Nanobody design against 6-pyruvoyl tetrahydrobiopterin synthase

This site on 6-pyruvoyl tetrahydrobiopterin synthase posed a mixed chemical problem: a binder had to satisfy the backbone of a valine-rich strand, cover the hydrophobic side of a neighbouring helix and accommodate the charged and polar groups around both. All structures and binding effects described here were model predictions, and none was an experimental measurement.

Target sequence: MYKLVSFVAVVVTVHGEVDPVTGMVMNLTDLKEYMEEAIMKPLDHKNLDLDVPYFADIVSTTENVAVYIWENLQKFLPVGVLYKVKVYETDNNIVVYKGE

Starting nanobody (VHH): QVQLQESGGGLVQAGGSLRLSCAASGNIKGIISMGWYRQAPGKERELVASIFDDGGTPYADSVKGRFTISRDNAKNTVYLQMNSLKPEDTAVYYCAAMKIEIPQGPELEIVIKRYWGQGTQVTVSS

Structure prediction before any mutation:
Amino acid sequence: MYKLVSFVAVVVTVHGEVDPVTGMVMNLTDLKEYMEEAIMKPLDHKNLDLDVPYFADIVSTTENVAVYIWENLQKFLPVGVLYKVKVYETDNNIVVYKGE
Amino acid sequence: QVQLQESGGGLVQAGGSLRLSCAASGNIKGIISMGWYRQAPGKERELVASIFDDGGTPYADSVKGRFTISRDNAKNTVYLQMNSLKPEDTAVYYCAAMKIEIPQGPELEIVIKRYWGQGTQVTVSS
């Protein structure tokens, strides 16, 4: 049983064309908001198996947490922009998911 | 780096009140939430209360109606007002912050990291 409160870090990598006006792939304030809505609010401080409906029928391994985060972020991001989700359960226990 | 300094812990009789403070310093830009966790002897660390940038304030069921989290943005400080304290509230209370970082690099990466304070003891005597 994992509690998300114990993870060290989550790293999300996005790809896409750079907007010629802003010089950025996307608005950083929007990205912060997507991270909060897709990752922090649903998972932070939760008992994944008891409090998160997705994990009622799916074992909350670090690999499955990475898939969950990917799927939630995809709801906010344009198709093709989300490249990689990396979850550090510890500095030495790391999972990378690329939408396989 | 983020430094978190807790204060306000101590010994109090059941039914009493305490107010915890946690001041954030260092590289604090990008903090998206701050909150309090607690760990009693022999138990896992658990959420007590958290406060998000948008004002959302989730509480553990065991403290709802008794504890109130608040934030002073000018001081980068979060507070936990603890009323109607019970012996089962006895624990080390830890301040925590979640920070979003966007490191410079060849790809656009968004990083969420968690930072912890050293903790402050709260003891509630019967």

Residues were numbered sequentially along each chain, with no antibody scheme. In the starting model, the binder's CDR3 ran antiparallel to the target strand from Val8 to Val14, with binder residues 108, 110, 112 and 114 making backbone hydrogen bonds. CDR1 and CDR3 side chains met the target helix from Leu28 to Met40, and CDR2 reached target His45. Each trial edited the best design so far, called the parent sequence.

Trial 1. Versus the parent sequence, p.Glu107Leu was predicted to bind worse. Glu107, in CDR3, had rested against target Thr13 and hydrogen-bonded to His15. Leucine could not form that side-chain bond, but the model could not place it with confidence, so the structural cause remained uncertain.

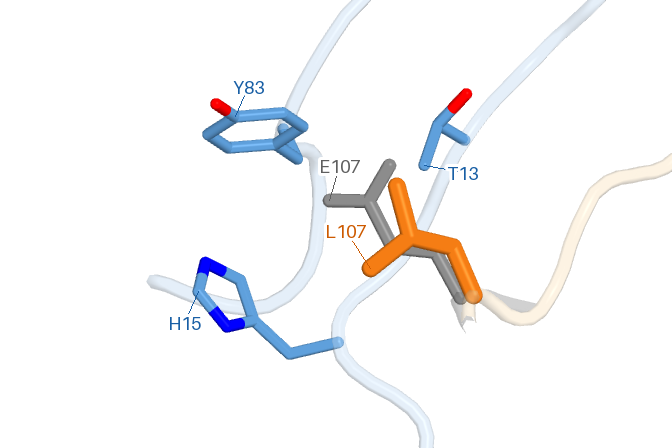
The p.Glu107Leu edit near target Thr13, His15 and Tyr83, with the old side chain gray, the new one orange and target residues blue. Here and below, any dashes link polar atoms that lie close in one sampled model; the text goes by what most predictions agree on, which may be fewer bonds.

Trial 2. The interface after p.Ile110Ala was modelled to be about as stable as before. This CDR3 position kept its backbone bond to target Val12 and its contacts with Leu31 and Met35, losing Val14. Meanwhile binder Ile102 reached Leu31 and binder Glu109 hydrogen-bonded to Thr13, possibly compensating for the smaller side chain. The edit was not retained.

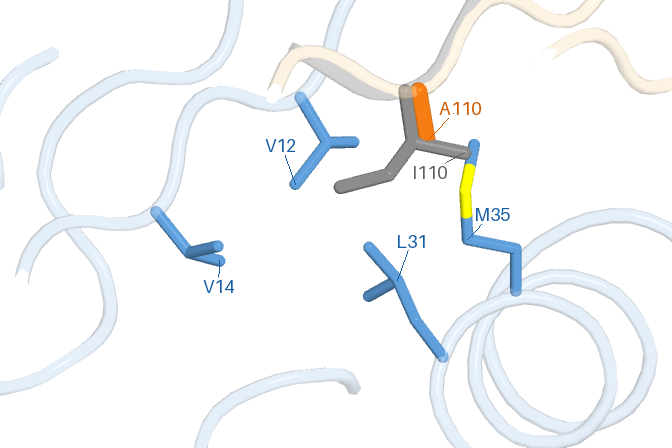
The p.Ile110Ala edit with target Val12, Val14, Leu31 and Met35.

Trial 3. The computed verdict on p.Glu107Gly was a probable loss in affinity. Glycine made no lasting contact where glutamate had engaged target Thr13 and His15, and binder Arg114 lost its hydrogen bond to the target Val5 backbone. Both the missing side chain and the added flexibility may have contributed.

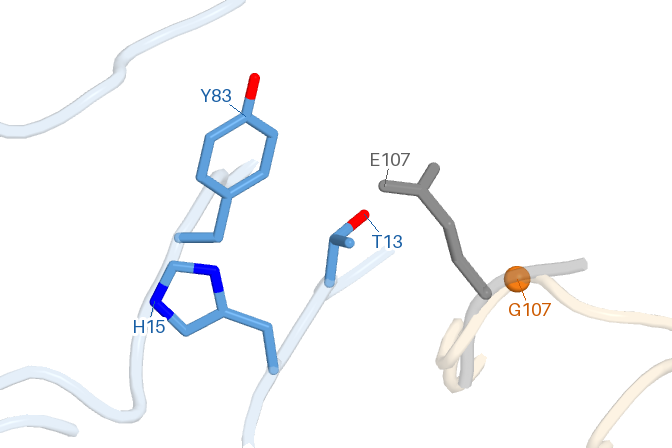
The p.Glu107Gly edit beside target Thr13, His15 and Tyr83.

Trial 4. The binder with p.Lys113Arg was predicted to outbind the parent sequence. Lys113, in CDR3, had only grazed target Val8 and Ala9, whereas arginine settled against Ala9. Its broad, flat guanidinium group may have covered the strand better while preserving the positive charge. This variant became the parent sequence.

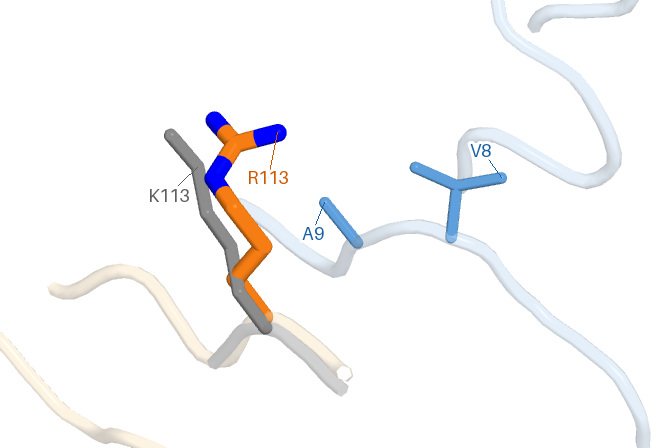
The p.Lys113Arg edit next to target Val8 and Ala9.

Trial 5. When it came to p.Phe52Tyr/p.Ile110Tyr, predicted binding got worse. In CDR2, Tyr52 kept the contact with target His45 and added hydrogen bonds to Asp44 and His45. Tyr110 retained its backbone bond and helix contacts and extended to target Leu28, but binder Leu108 lost Leu31 and binder Glu107 lost its bond to His15. Crowding was a possible cause, though this trial could not separate the edits.

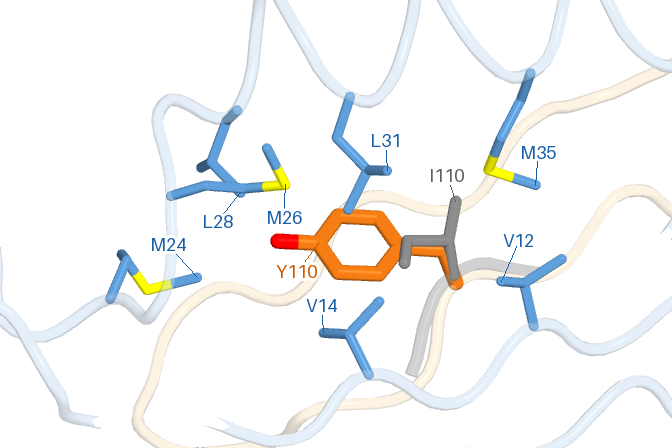
The p.Ile110Tyr edit among target Val12, Val14, Leu28, Leu31 and Met35.

Trial 6. Compared with the parent sequence, p.Arg114Tyr was expected to bind less well. Tyrosine kept the backbone bond to target Val8 and lay against Phe7 and Val8, but gave up arginine's salt bridge with Asp44. Among other shifts, binder Met98 lost Phe7 and binder Asp54 approached the like-charged target Glu36. Aromatic packing apparently did not make up for these changes.

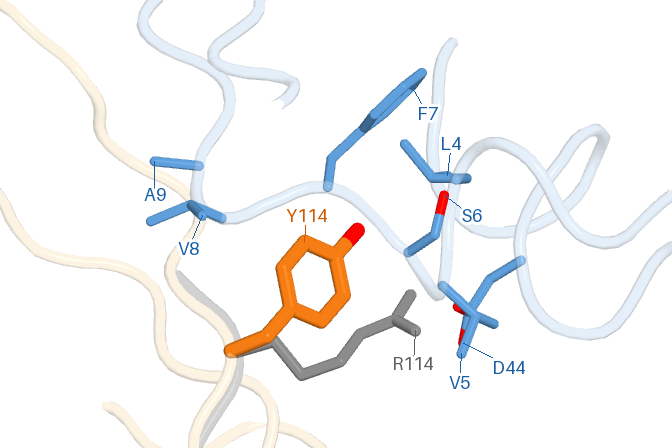
The p.Arg114Tyr edit with target Phe7, Val8 and Asp44.

Trial 7. The interface after p.Leu108Tyr was predicted to be less stable. Leu108 had fitted against target Val14, Leu28 and Leu31, between strand and helix. Tyrosine stayed on Val14 but left both leucines for Met24 and Val25, hydrogen-bonding to the Val25 backbone. The ring seemed a poor fit for the space leucine had filled.

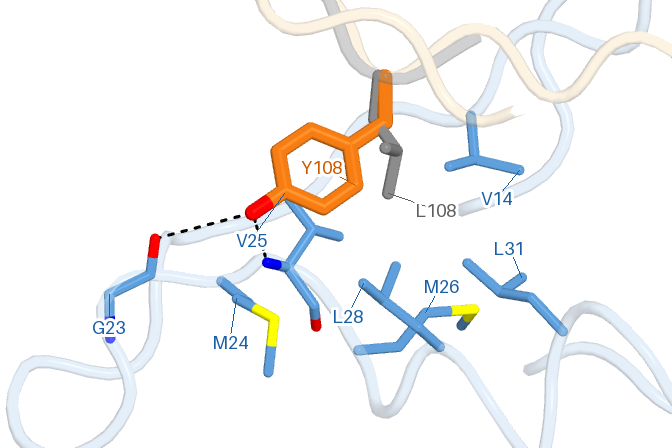
The p.Leu108Tyr edit among target Val14, Met24, Val25, Leu28 and Leu31.

Trial 8. For p.Val111Arg, the model pointed to a loss in affinity. Arginine kept valine's contact with target Val11 and added Ala9, so the contacts did not explain the result. Possibly the β-branched valine supported the CDR3 strand better, or a charge was unwelcome on this nonpolar patch.

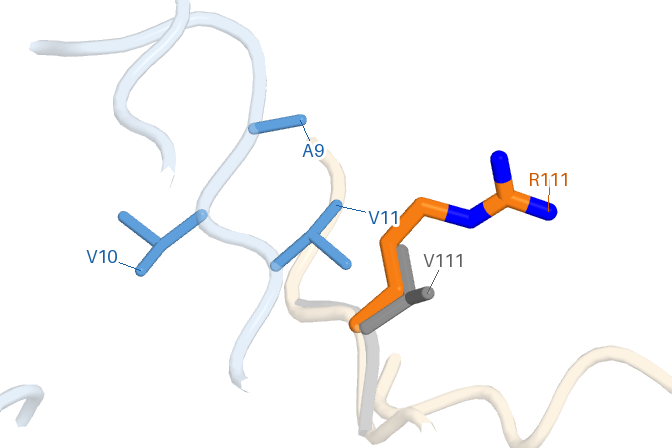
The p.Val111Arg edit beside target Ala9, Val10 and Val11.

Trial 9. The binder with p.Arg114Asp underperformed the parent sequence in the prediction. Aspartate lost both the salt bridge with target Asp44 and the backbone bond to Val8, and merely brushed Phe7 and Val8. Binder Tyr37 gained a hydrogen bond to Asp44, apparently too little in return. As with tyrosine, removing the positive charge seemed costly.

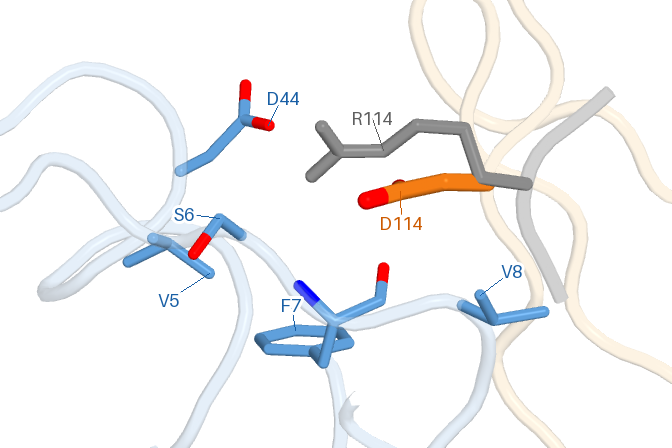
The p.Arg114Asp edit near target Phe7, Val8 and Asp44.

Trial 10. With p.Glu107Ile, modelled binding to the target weakened. Isoleucine made only glancing contact with target Thr13 and Val14 and offered no hydrogen bond to His15. Together with the leucine and glycine results, this suggested that the end of the strand preferred a long, polar partner.

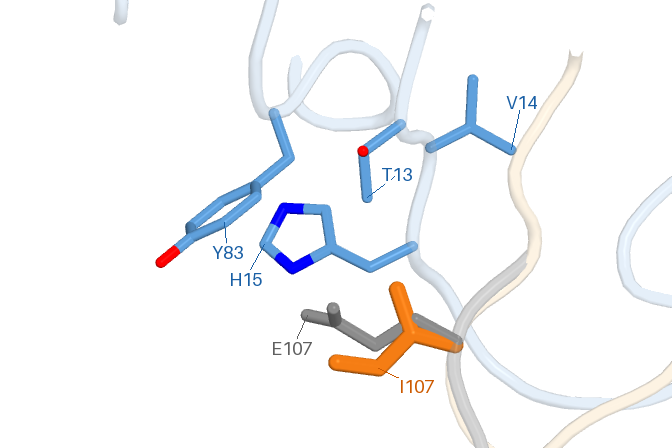
The p.Glu107Ile edit with target Thr13, Val14 and His15.

Trial 11. Versus the parent sequence, p.Leu108Tyr/p.Ile112Val was computed to bind worse. Tyr108 again turned toward target Met24 and Val25, this time keeping Leu28 but not Leu31. Val112 retained the backbone bond to Val10 and contact with Met40, yet fell short of Met35 and Ile39, which isoleucine had reached. Since Tyr108 had been unfavorable alone, any separate cost of Val112 was unresolved.

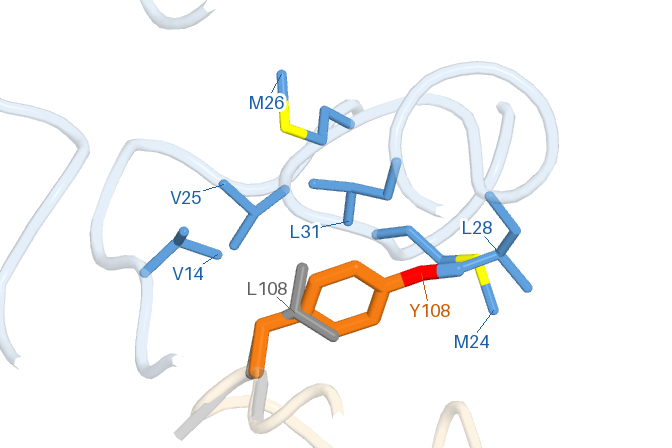
The p.Leu108Tyr edit with target Val14, Met24, Val25, Leu28 and Leu31.

Trial 12. The modelled interface after p.Leu108Gly was plausibly less stable. Glycine preserved the backbone bond to target Val14 but lost the side-chain packing against Val14, Leu28 and Leu31. A salt bridge appeared between binder Asp53 and target Lys32, but it apparently did not offset the vacated hydrophobic space and looser backbone.

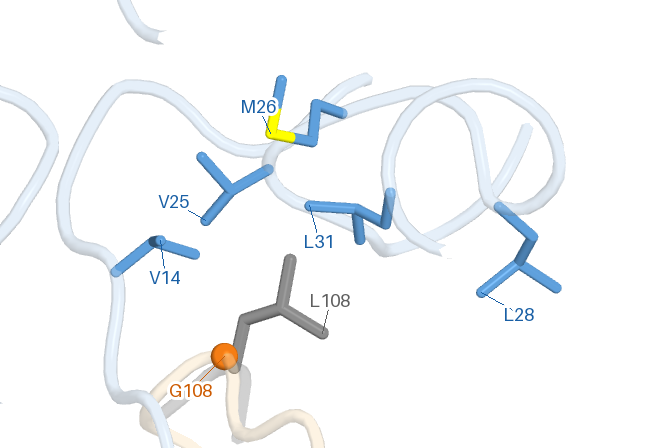
The p.Leu108Gly edit near target Val14, Leu28 and Leu31.

Trial 13. The prediction for p.Phe52Tyr/p.Leu108Ala was no real difference in affinity. Tyr52 again hydrogen-bonded to target Asp44 and His45, while Ala108 kept only its backbone bond to Val14. Binder Glu107 exchanged its bond to His15 for a salt bridge with target Lys84. Polar gains may have balanced lost packing, and neither edit was carried forward.

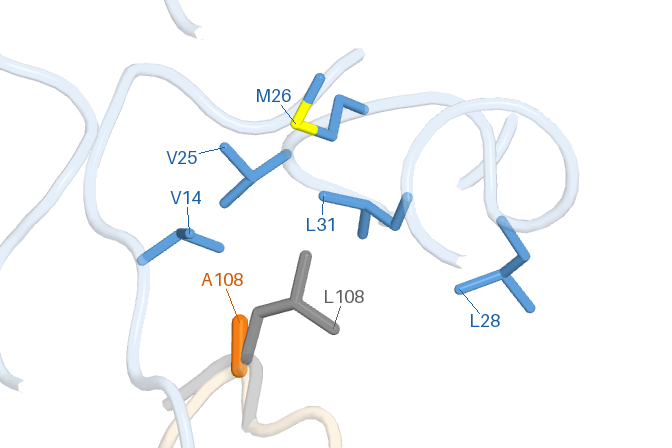
The p.Leu108Ala edit beside target Val14, Leu28 and Leu31.

Trial 14. The binder with p.Phe52Tyr alone was expected to outbind the parent sequence. The ring stayed against target His45, and the added hydroxyl hydrogen-bonded to Asp44, plausibly supplying a polar interaction at no cost in packing. In hindsight, Tyr110 had probably caused the loss in trial 5, and Ala108 had probably cancelled this gain in trial 13. The new parent sequence carried Tyr52 and Arg113.

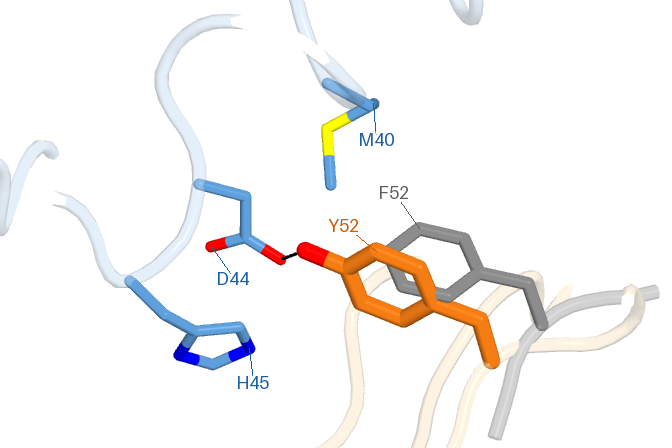
The p.Phe52Tyr edit with target Met40, Asp44 and His45.

Trial 15. When it came to p.Arg113Tyr, computed binding got worse. Tyrosine lay against target Ala9 as arginine had, and binder Leu108 gained contact with Val25, so the contacts offered no clear explanation. Since arginine had also ranked above lysine, neither a flat group nor a positive charge seemed sufficient alone.

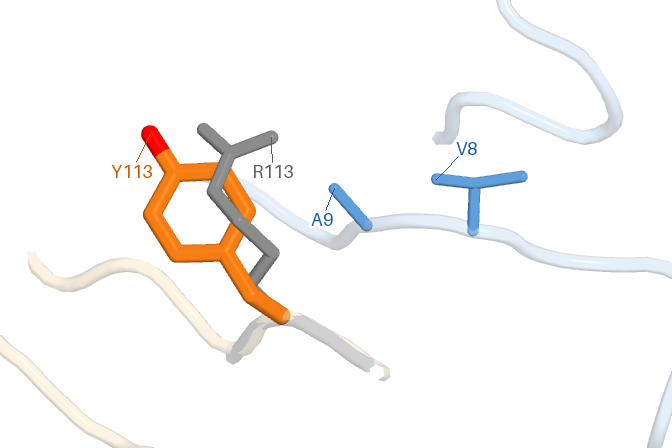
The p.Arg113Tyr edit next to target Val8 and Ala9.

Trial 16. Relative to the parent sequence, p.Leu108Ile was predicted to bind about equally well. Isoleucine kept the backbone bond and packing at target Val14, trading Leu28 and Leu31 for Val25. Given the tyrosine and glycine results, a medium-sized aliphatic side chain seemed to matter more than its exact partners. Leu108 stayed.

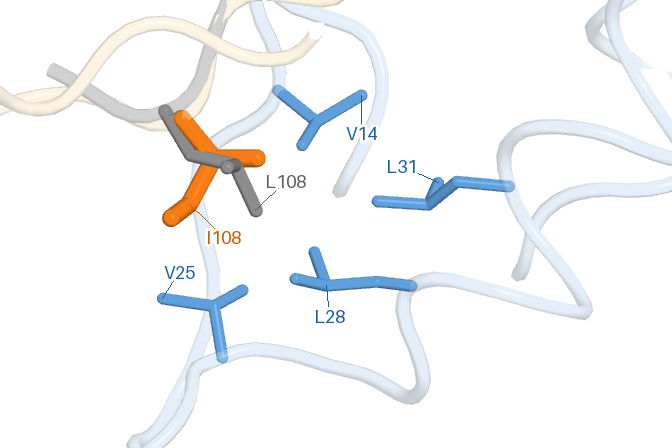
The p.Leu108Ile edit among target Val14, Val25, Leu28 and Leu31.

Trial 17. The interface after p.Ile32Met was computed to be roughly as stable as before. At this CDR1 position, methionine leaned on target Glu36 and Met40 just as isoleucine had. Either nonpolar side chain appeared adequate for this part of the helix, and Ile32 was kept.

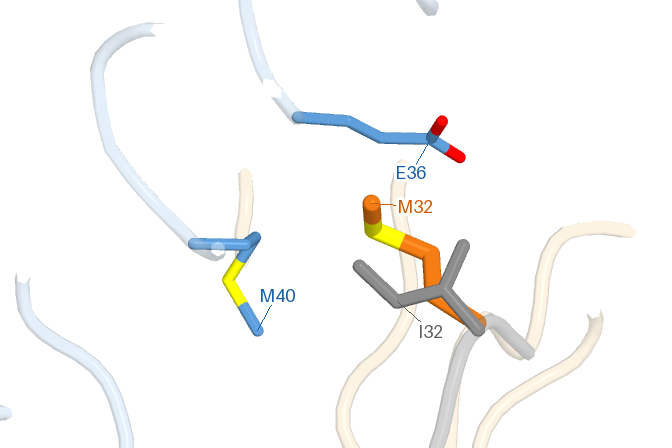
The p.Ile32Met edit with target Glu36 and Met40.

Trial 18. For p.Ile32Tyr/p.Ile100Gln, the model indicated no real change in affinity. Tyr32 kept target Met40, left Glu36 and hydrogen-bonded to Asp44, while Gln100, in CDR3, moved from Lys32 and Glu36 to Met40. Binder Glu109 gained a bond to Thr13, but binder Met98 lost Met40 and binder Arg114 lost its salt bridge with Asp44. The pair seemed to redistribute contacts without net benefit and was not retained.

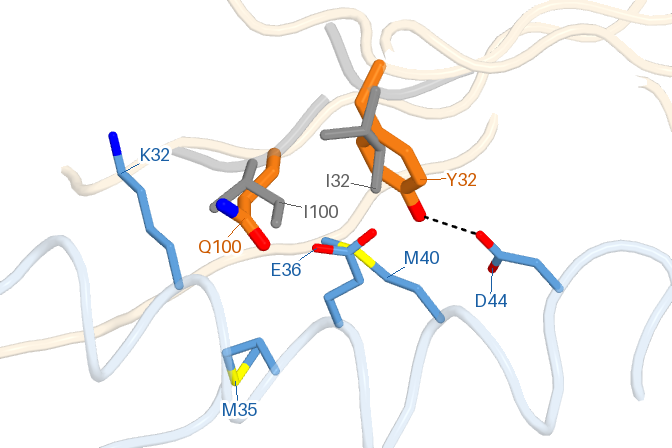
The p.Ile32Tyr/p.Ile100Gln edits near target Lys32, Glu36, Met40 and Asp44.

Trial 19. The binder with p.Ile100Leu/p.Ile110Ala was predicted to outbind the parent sequence. Leu100 kept target Lys32 and Glu36 and added Met35, while Ala110 preserved the backbone bond to Val12 and contacts with Leu31 and Met35. As in trial 2, binder Ile102 reached Leu31 and binder Glu109 bonded to Thr13. Ala110 had been neutral in that earlier background and Leu100 was never tried alone, so the gain could reflect leucine or a better joint fit around Met35. Both edits were kept.

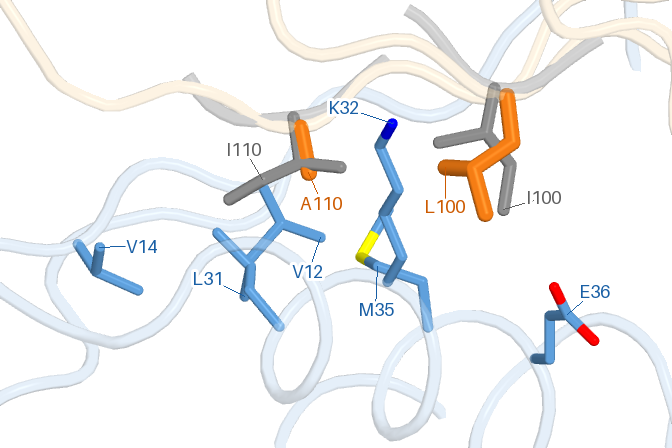
The p.Ile100Leu/p.Ile110Ala edits with target Val12, Leu31, Lys32, Met35 and Glu36.

The best design overall carried p.Phe52Tyr/p.Ile100Leu/p.Ile110Ala/p.Lys113Arg. It was predicted to bind far better than the starting nanobody, and its interface was modelled with confidence.

Final sequence: QVQLQESGGGLVQAGGSLRLSCAASGNIKGIISMGWYRQAPGKERELVASIYDDGGTPYADSVKGRFTISRDNAKNTVYLQMNSLKPEDTAVYYCAAMKLEIPQGPELEAVIRRYWGQGTQVTVSS

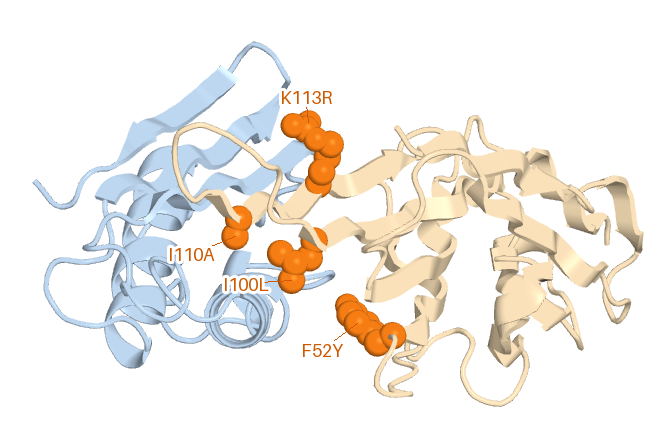
The whole final complex, with the target pale blue, the binder pale orange and side chains that differ from the start as orange spheres.

The predictions favored a CDR3 strand whose residues 108, 110, 112 and 114 paired with the backbone of target Val14, Val12, Val10 and Val8. Toward the helix, they favored aliphatic side chains of modest size: leucine or isoleucine at binder position 108, and alanine at 110 together with leucine at 100. Binder Ile112 covered target Met35, Ile39 and Met40, and binder position 32 accepted isoleucine or methionine. On the strand's other face, the preferred binder residues were Val111 against target Val11 and Arg113 against Ala9.

At the ends of the strand, the predictions favored polar chemistry. Target Asp44 was best served by binder Arg114 and the hydroxyl of binder Tyr52, whose ring also lay against His45. Glutamate remained preferred at binder position 107, although its bond to His15 was absent from the final model. The changes to avoid in the binder were leucine, isoleucine or glycine at 107, tyrosine or glycine at 108, arginine at 111, tyrosine at 113, tyrosine or aspartate at 114, and probably tyrosine at 110.